A minibinder against toxin YoeB

The target is toxin YoeB from Candidatus Daviesbacteria.

Target sequence: MNLDPLRPKTVKYLQNHNLTTKFEKQVELLLRDFRHPGLHNELLEPKEFGVRSFRINRSYRALFIYDQDMDTIRIVKITKHYQ

Starting binder: MADLSKMTDEELAEELKAEFGEEGRRSFEWLRSLSDDDLEVIADRIKPIAARNPEFLAEFRRRRQ

All structures here are computed, and every verdict on binding rests on a prediction rather than a measurement.

1. With L31I/D38E/R45Q, the modelled interface deteriorates, and the candidate has no reliable placement. In the starting binder, Leu31 rests on target Phe49, and Asp38 forms salt bridges with target Arg7 and Lys9. Binder Arg45 lies against target Phe49 and Ile65 and hydrogen-bonds to the Tyr66 backbone. A shorter glutamine may not manage both tasks, but the three mutations cannot be judged separately.

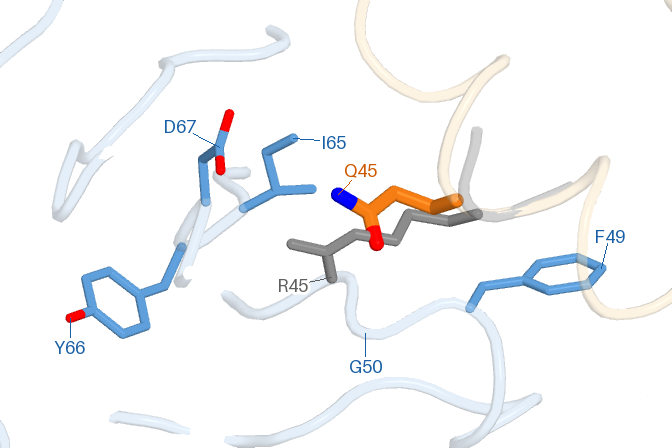
R45Q near target Phe49, Ile65 and Tyr66, with the old side chain gray, the new one orange and target residues blue. These views use one predicted model apiece and draw its polar contacts as dashes; only those that persist from model to model count as bonds in the text.

2. W30F/I49F improves the modelled interface greatly and becomes the incumbent. In helix 2, Trp30 touched target Leu44, Phe49 and Val51 and hydrogen-bonded to the Glu45 backbone. The smaller Phe30 gives up Leu44 and that bond but reaches Pro46. In helix 3, the binder's new Phe49 keeps isoleucine's partners, target Glu48 and Phe49. Binder Ser27 now meets target Phe49 and binder Arg52 pairs with Glu48, while binder Glu23 stops pressing on the like-charged Glu45, suggesting a better seating overall.

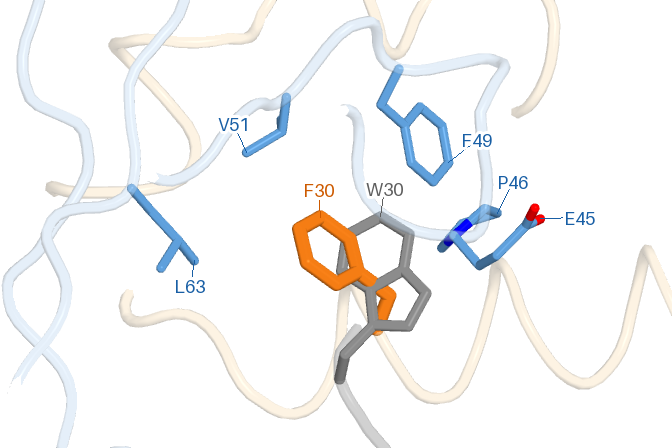
W30F among target Glu45, Pro46, Phe49 and Val51, with the old binder laid onto the new pose.

3. The modelled interface deteriorates sharply under S35Q/D37Y/I46L, leaving the binder's position uncertain. In the incumbent, Ser35 hydrogen-bonds to target Lys9, the backbone of Asp37 bonds to target Arg7, and Ile46 leans on target Phe49. Removing an acid near basic residues could be costly, as could reshaping the hydrophobic contact.

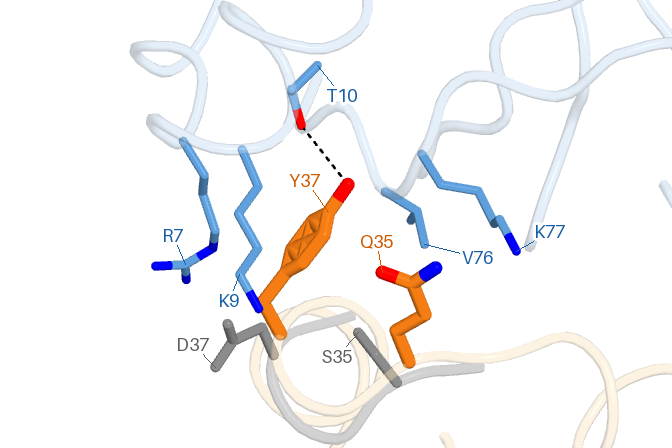
D37Y and S35Q near target Arg7, Lys9 and Lys77.

4. R26K/D38E/E40A improves the modelled interface and is carried forward. Asp38 paired with target Arg7 and Lys9 and touched Val76. The longer Glu38 keeps Val76 but lies along Lys77 and forms its salt bridge there, while binder Ser35 loses its bond to Lys9. Binder position 26 only grazes the target before and after, and position 40 has no lasting contact. Glu38 is the most visible change, though its share of the gain is not isolated.

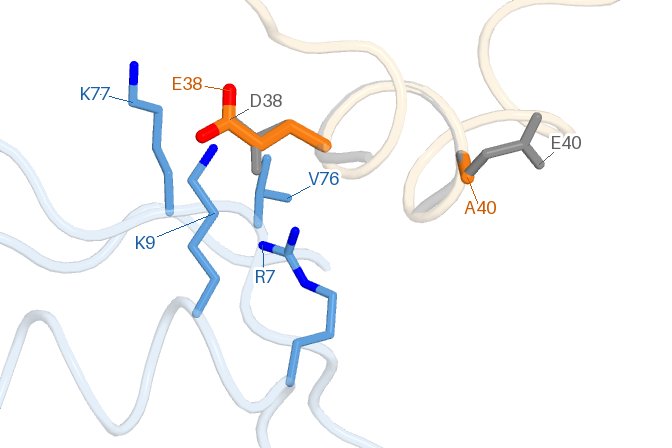
D38E and E40A with target Arg7, Lys9, Val76 and Lys77.

5. L34Y/E38V/V41T brings a large deterioration, and no dependable complex emerges. The incumbent's Leu34 only skims target Val76 and Lys77, whereas Glu38 lies against both, and Val41 contacts target Arg7, Arg74 and Val76. The candidate adds bulk in a loop, removes an acid beside a lysine and puts a hydroxyl into a packing site. Any of these might be responsible.

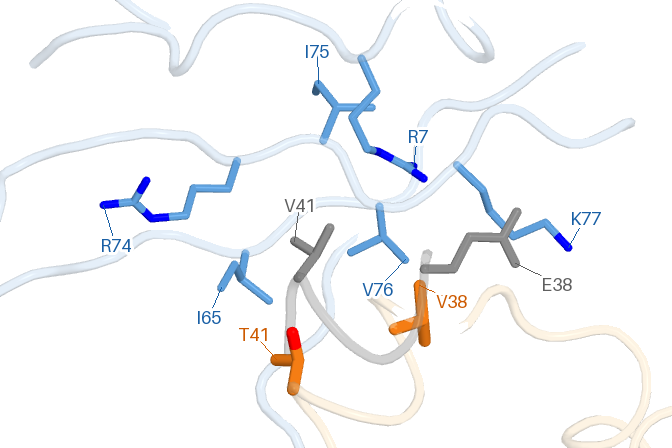
V41T and E38V near target Arg7, Arg74, Val76 and Lys77, with the candidate laid onto the incumbent's pose.

6. On the reversion F30W, the modelled interface deteriorates markedly. Tryptophan recovers target Leu44 and the hydrogen bond to the Glu45 backbone but loses Pro46. Binder Ser27 parts from target Glu48 and Phe49, and binder Glu23 again presses on Glu45. The larger ring appears to seat helix 2 less favorably despite its hydrogen bond, which supports a role for Phe30 in the gain of candidate 2.

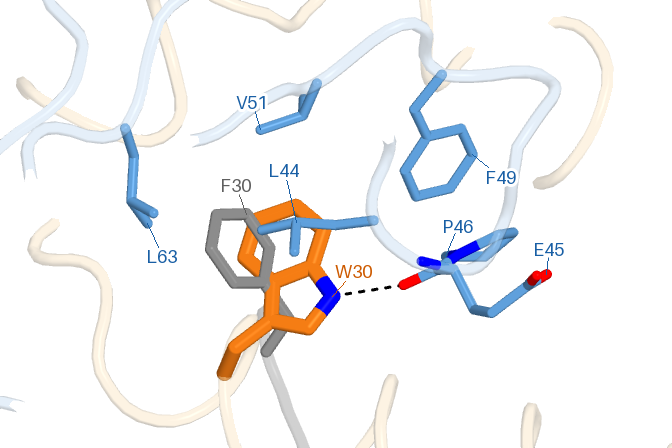
F30W among target Leu44, Glu45, Pro46 and Phe49, with the old binder laid onto the new pose.

7. L57Y improves the modelled interface, and this candidate takes over as incumbent. Neither leucine nor tyrosine at this position in helix 4 makes a persistent contact with the target, so the contacts do not explain the gain. An effect on the binder's own fold is possible.

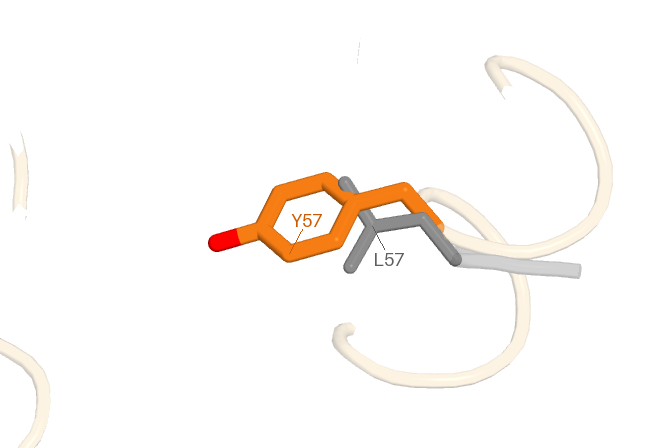
L57Y, with no target residue close enough to be drawn.

8. For L31M/E38Y/I46K, the modelled interface deteriorates severely, and the binding mode is unresolved. Binder Leu31 and Ile46 both bear on target Phe49, so lysine would bring a charge to a hydrophobic contact. Tyrosine also replaces the acidic Glu38 with a bulky ring beside target Val76 and Lys77. Either is a plausible liability.

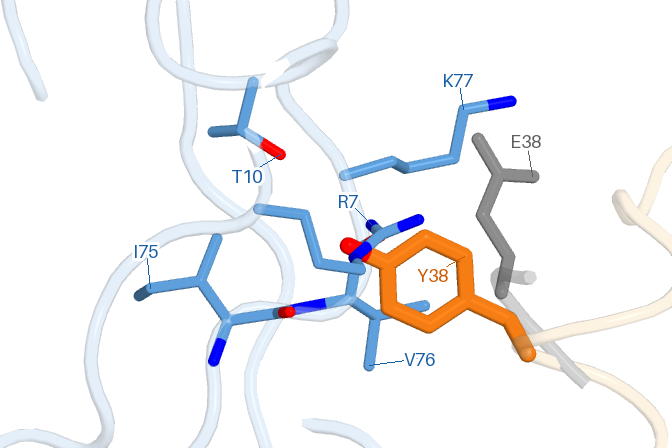
E38Y near target Val76 and Lys77, with the candidate laid onto the incumbent's pose.

9. A large deterioration follows F30R/L31M/I42K, with no trustworthy docking. The incumbent's Phe30 contacts target Pro46, Phe49 and Val51, Leu31 touches Phe49, and Ile42 covers Val51 and Ile65. These nonpolar partners offer nothing to offset the charge of arginine or lysine, which is a likely cause, although methionine's part is unknown.

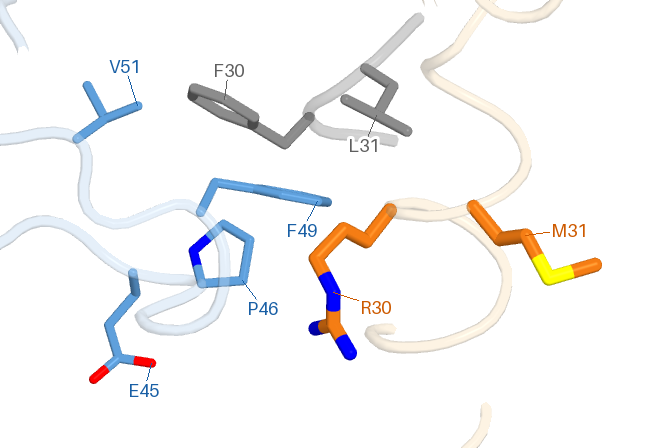
F30R and L31M near target Pro46, Phe49 and Val51, with the candidate laid onto the incumbent's pose.

10. S27D/L31I/V41I makes the modelled interface deteriorate. Binder Ser27 hydrogen-bonded to target Glu48. Aspartate keeps the contact with target Phe49 and adds Pro46, but sets a negative charge beside Glu48, probably trading attraction for repulsion. Binder Ile31 retains Phe49, while Ile41 keeps Val76 and exchanges Arg74 for Arg7, so altered packing may contribute too.

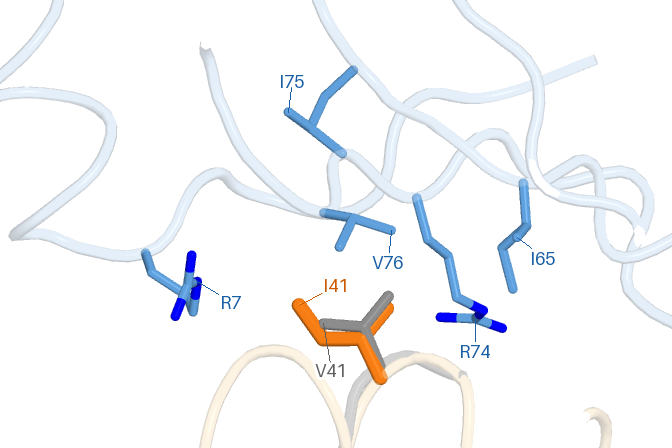
V41I near target Arg7, Arg74 and Val76.

11. With S27K/I42W/R45Y, the modelled interface deteriorates steeply and the binder finds no convincing position. Lysine could in principle pair with target Glu48, the partner of binder Ser27. However, tryptophan must fit where Ile42 meets target Val51 and Ile65, and tyrosine replaces the arginine that bonds to the target's Tyr66 backbone. Two large rings may crowd this face of helix 3.

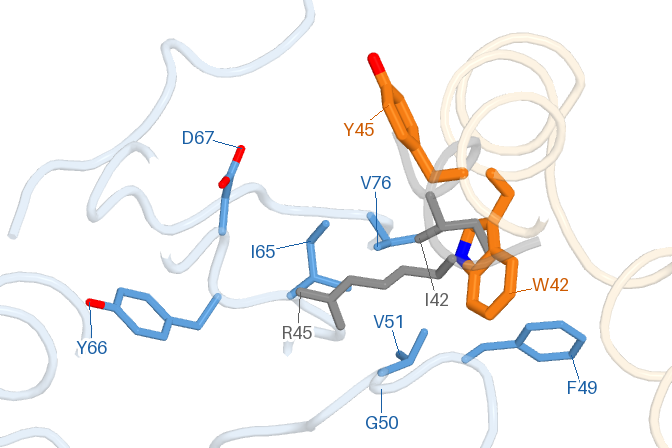
R45Y and I42W near target Phe49, Val51, Ile65 and Tyr66, with the candidate laid onto the incumbent's pose.

12. L31M/D37T/E38L causes a large deterioration, and the geometry of the complex is unclear. The incumbent's Asp37 forms a salt bridge with target Lys9, and Glu38 lies against Val76 and Lys77. Losing both acids plausibly spoils the match to this basic patch, though the change at binder Leu31, beside target Phe49, may also count.

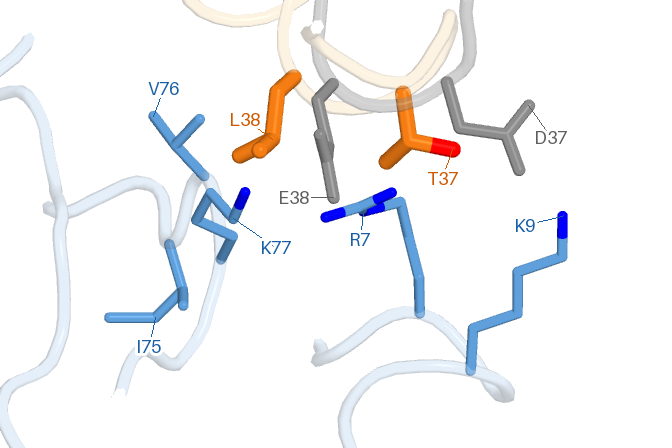
E38L and D37T near target Arg7, Lys9 and Lys77, with the candidate laid onto the incumbent's pose.

13. R45I alone makes the modelled interface deteriorate greatly. Isoleucine still touches target Phe49 and Ile65, but its side chain cannot hydrogen-bond to the Tyr66 backbone. Its neighbors suffer too: binder Ile42 loses target Val51, and Ile46 loses Phe49. Arginine thus seems to anchor helix 3 through a long, packing stem and a polar tip.

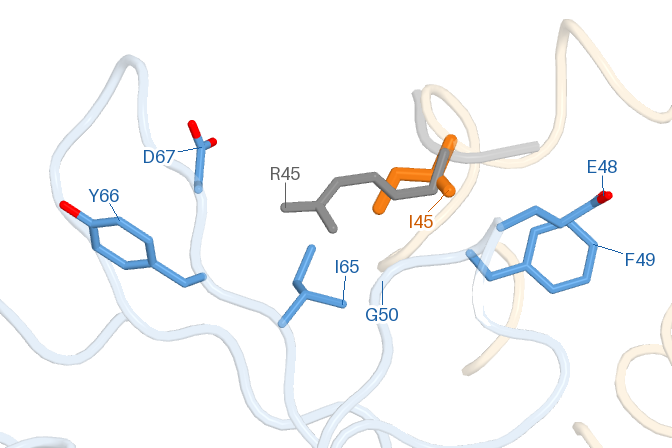
R45I near target Phe49, Ile65 and Tyr66.

14. Under V41M, the modelled interface deteriorates. Methionine keeps valine's contacts with target Arg74 and Val76, reaches Arg7 and gains a backbone hydrogen bond to Arg74, while binder Glu38 forms a salt bridge with Lys77. These additions do not account for the decline. Perhaps a compact, less flexible side chain fits here at lower cost.

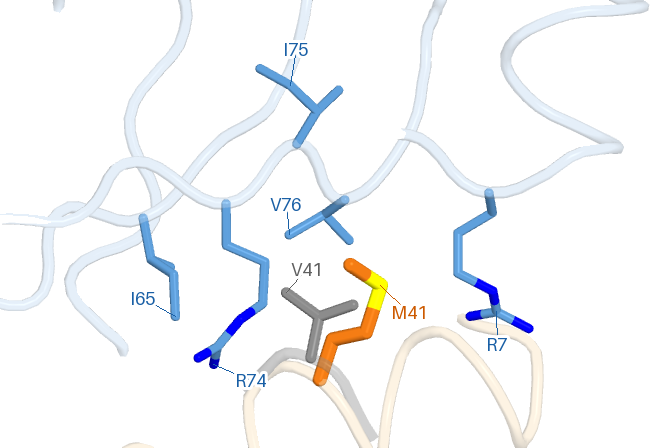
V41M near target Arg7, Arg74 and Val76.

15. I42V also makes the modelled interface deteriorate. Isoleucine sat against target Val51 and Ile65, whereas valine, one carbon smaller, only brushes them and Val76. Binder Ile46 loses target Phe49 as well. The site appears to need isoleucine's full reach.

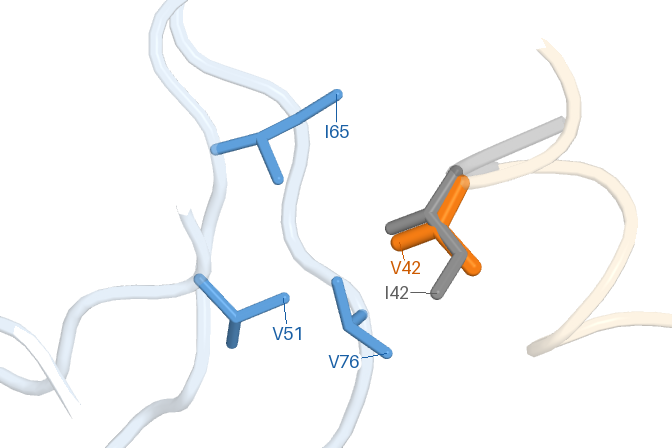
I42V near target Val51, Ile65 and Val76.

16. E38M/R45W produces a large deterioration, with no well-defined complex. Methionine removes the binder's negative charge beside target Lys77. Tryptophan might cover target Phe49 and Ile65, but is unlikely to reproduce arginine's bond to the Tyr66 backbone. That reading agrees with candidate 13, although the mutations here are not separated.

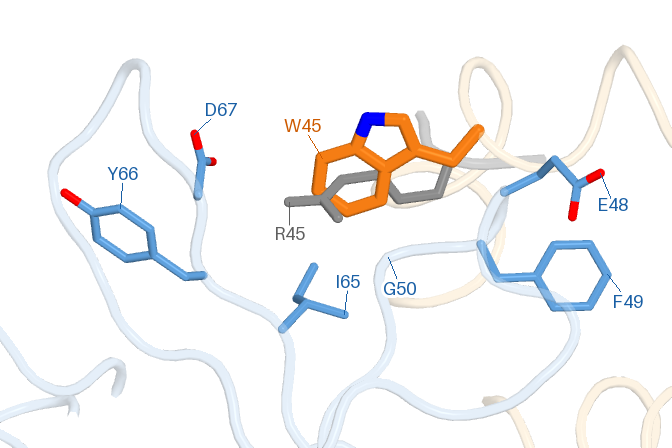
R45W near target Phe49, Ile65 and Tyr66.

17. The modelled interface deteriorates heavily with K17R/F30W/E38D. Binder position 17 stays clear of the target, and Asp38 leaves target Val76 and Lys77 to pair with Arg7 and Lys9. Trp30 repeats the pattern of candidate 6: it bonds to the target's Glu45 backbone and loses Pro46, while binder Ser27 loses Glu48 and Phe49. Tryptophan may therefore account for much of the decline.

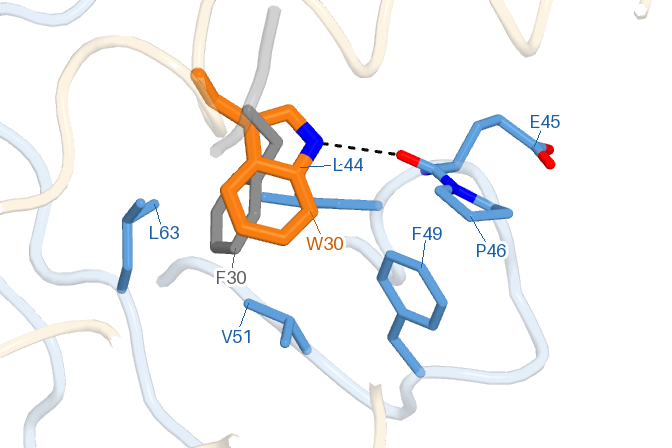
F30W near target Leu44, Glu45, Pro46 and Phe49, with the old binder laid onto the new pose.

18. D37E leaves the modelled interface essentially unchanged, and the incumbent stays. Glutamate preserves aspartate's salt bridge with target Lys9, lies along that side chain and also pairs with Arg7. Either acid seems to serve, and the extra reach brings no predicted advantage.

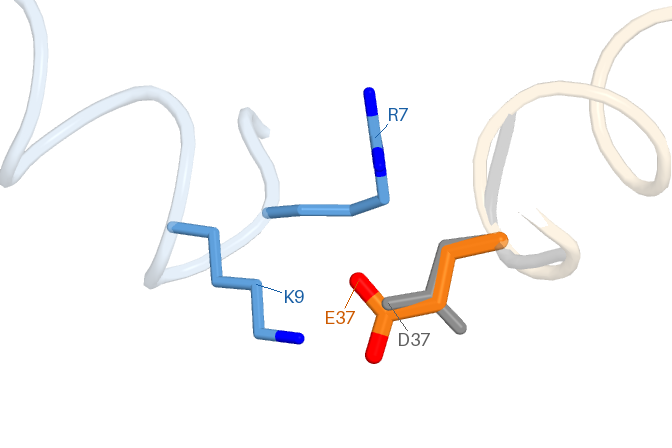
D37E with target Arg7 and Lys9.

The best design is candidate 7, which carries R26K/W30F/D38E/E40A/I49F/L57Y. Its interface is predicted with confidence and is greatly improved over the starting one.

Final binder: MADLSKMTDEELAEELKAEFGEEGRKSFEFLRSLSDDELAVIADRIKPFAARNPEFYAEFRRRRQ

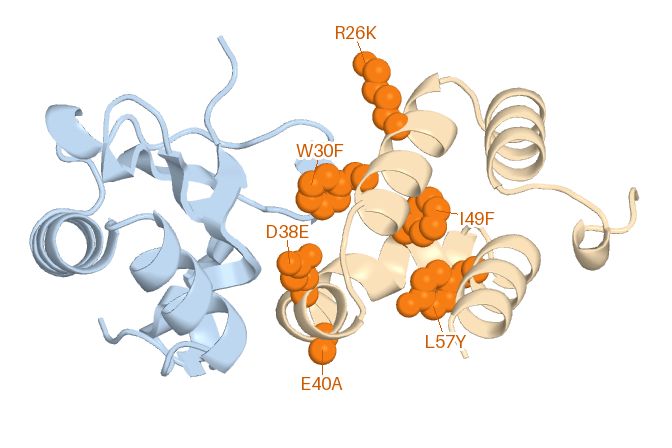
The final complex, with the target pale blue, the binder pale orange and side chains that differ from the start shown as orange spheres.

The predictions favor a binder that surrounds target Phe49 and covers the neighboring Pro46, Val51 and Ile65 with well-sized nonpolar groups. Binder Phe30, Leu31, Ile42, Ile46 and Phe49 supply these, with compact Val41 against target Val76. Single mutations favor phenylalanine over tryptophan at binder position 30, valine over methionine at 41 and isoleucine over valine at 42. They also strongly favor arginine over isoleucine at 45, where it both packs and bonds to the target's Tyr66 backbone.

Around this core, the favored design places acids at binder positions 37 and 38, facing target Lys9 and Lys77, and meets target Glu48 with Ser27 and Arg52. Tyr57 helps for reasons the contacts do not reveal. Evidence from combined mutations is less specific, but it argues against charges in the hydrophobic core, an acid beside target Glu48, bulky rings at binder positions 42 and 45, and removal of the acids facing the basic patch.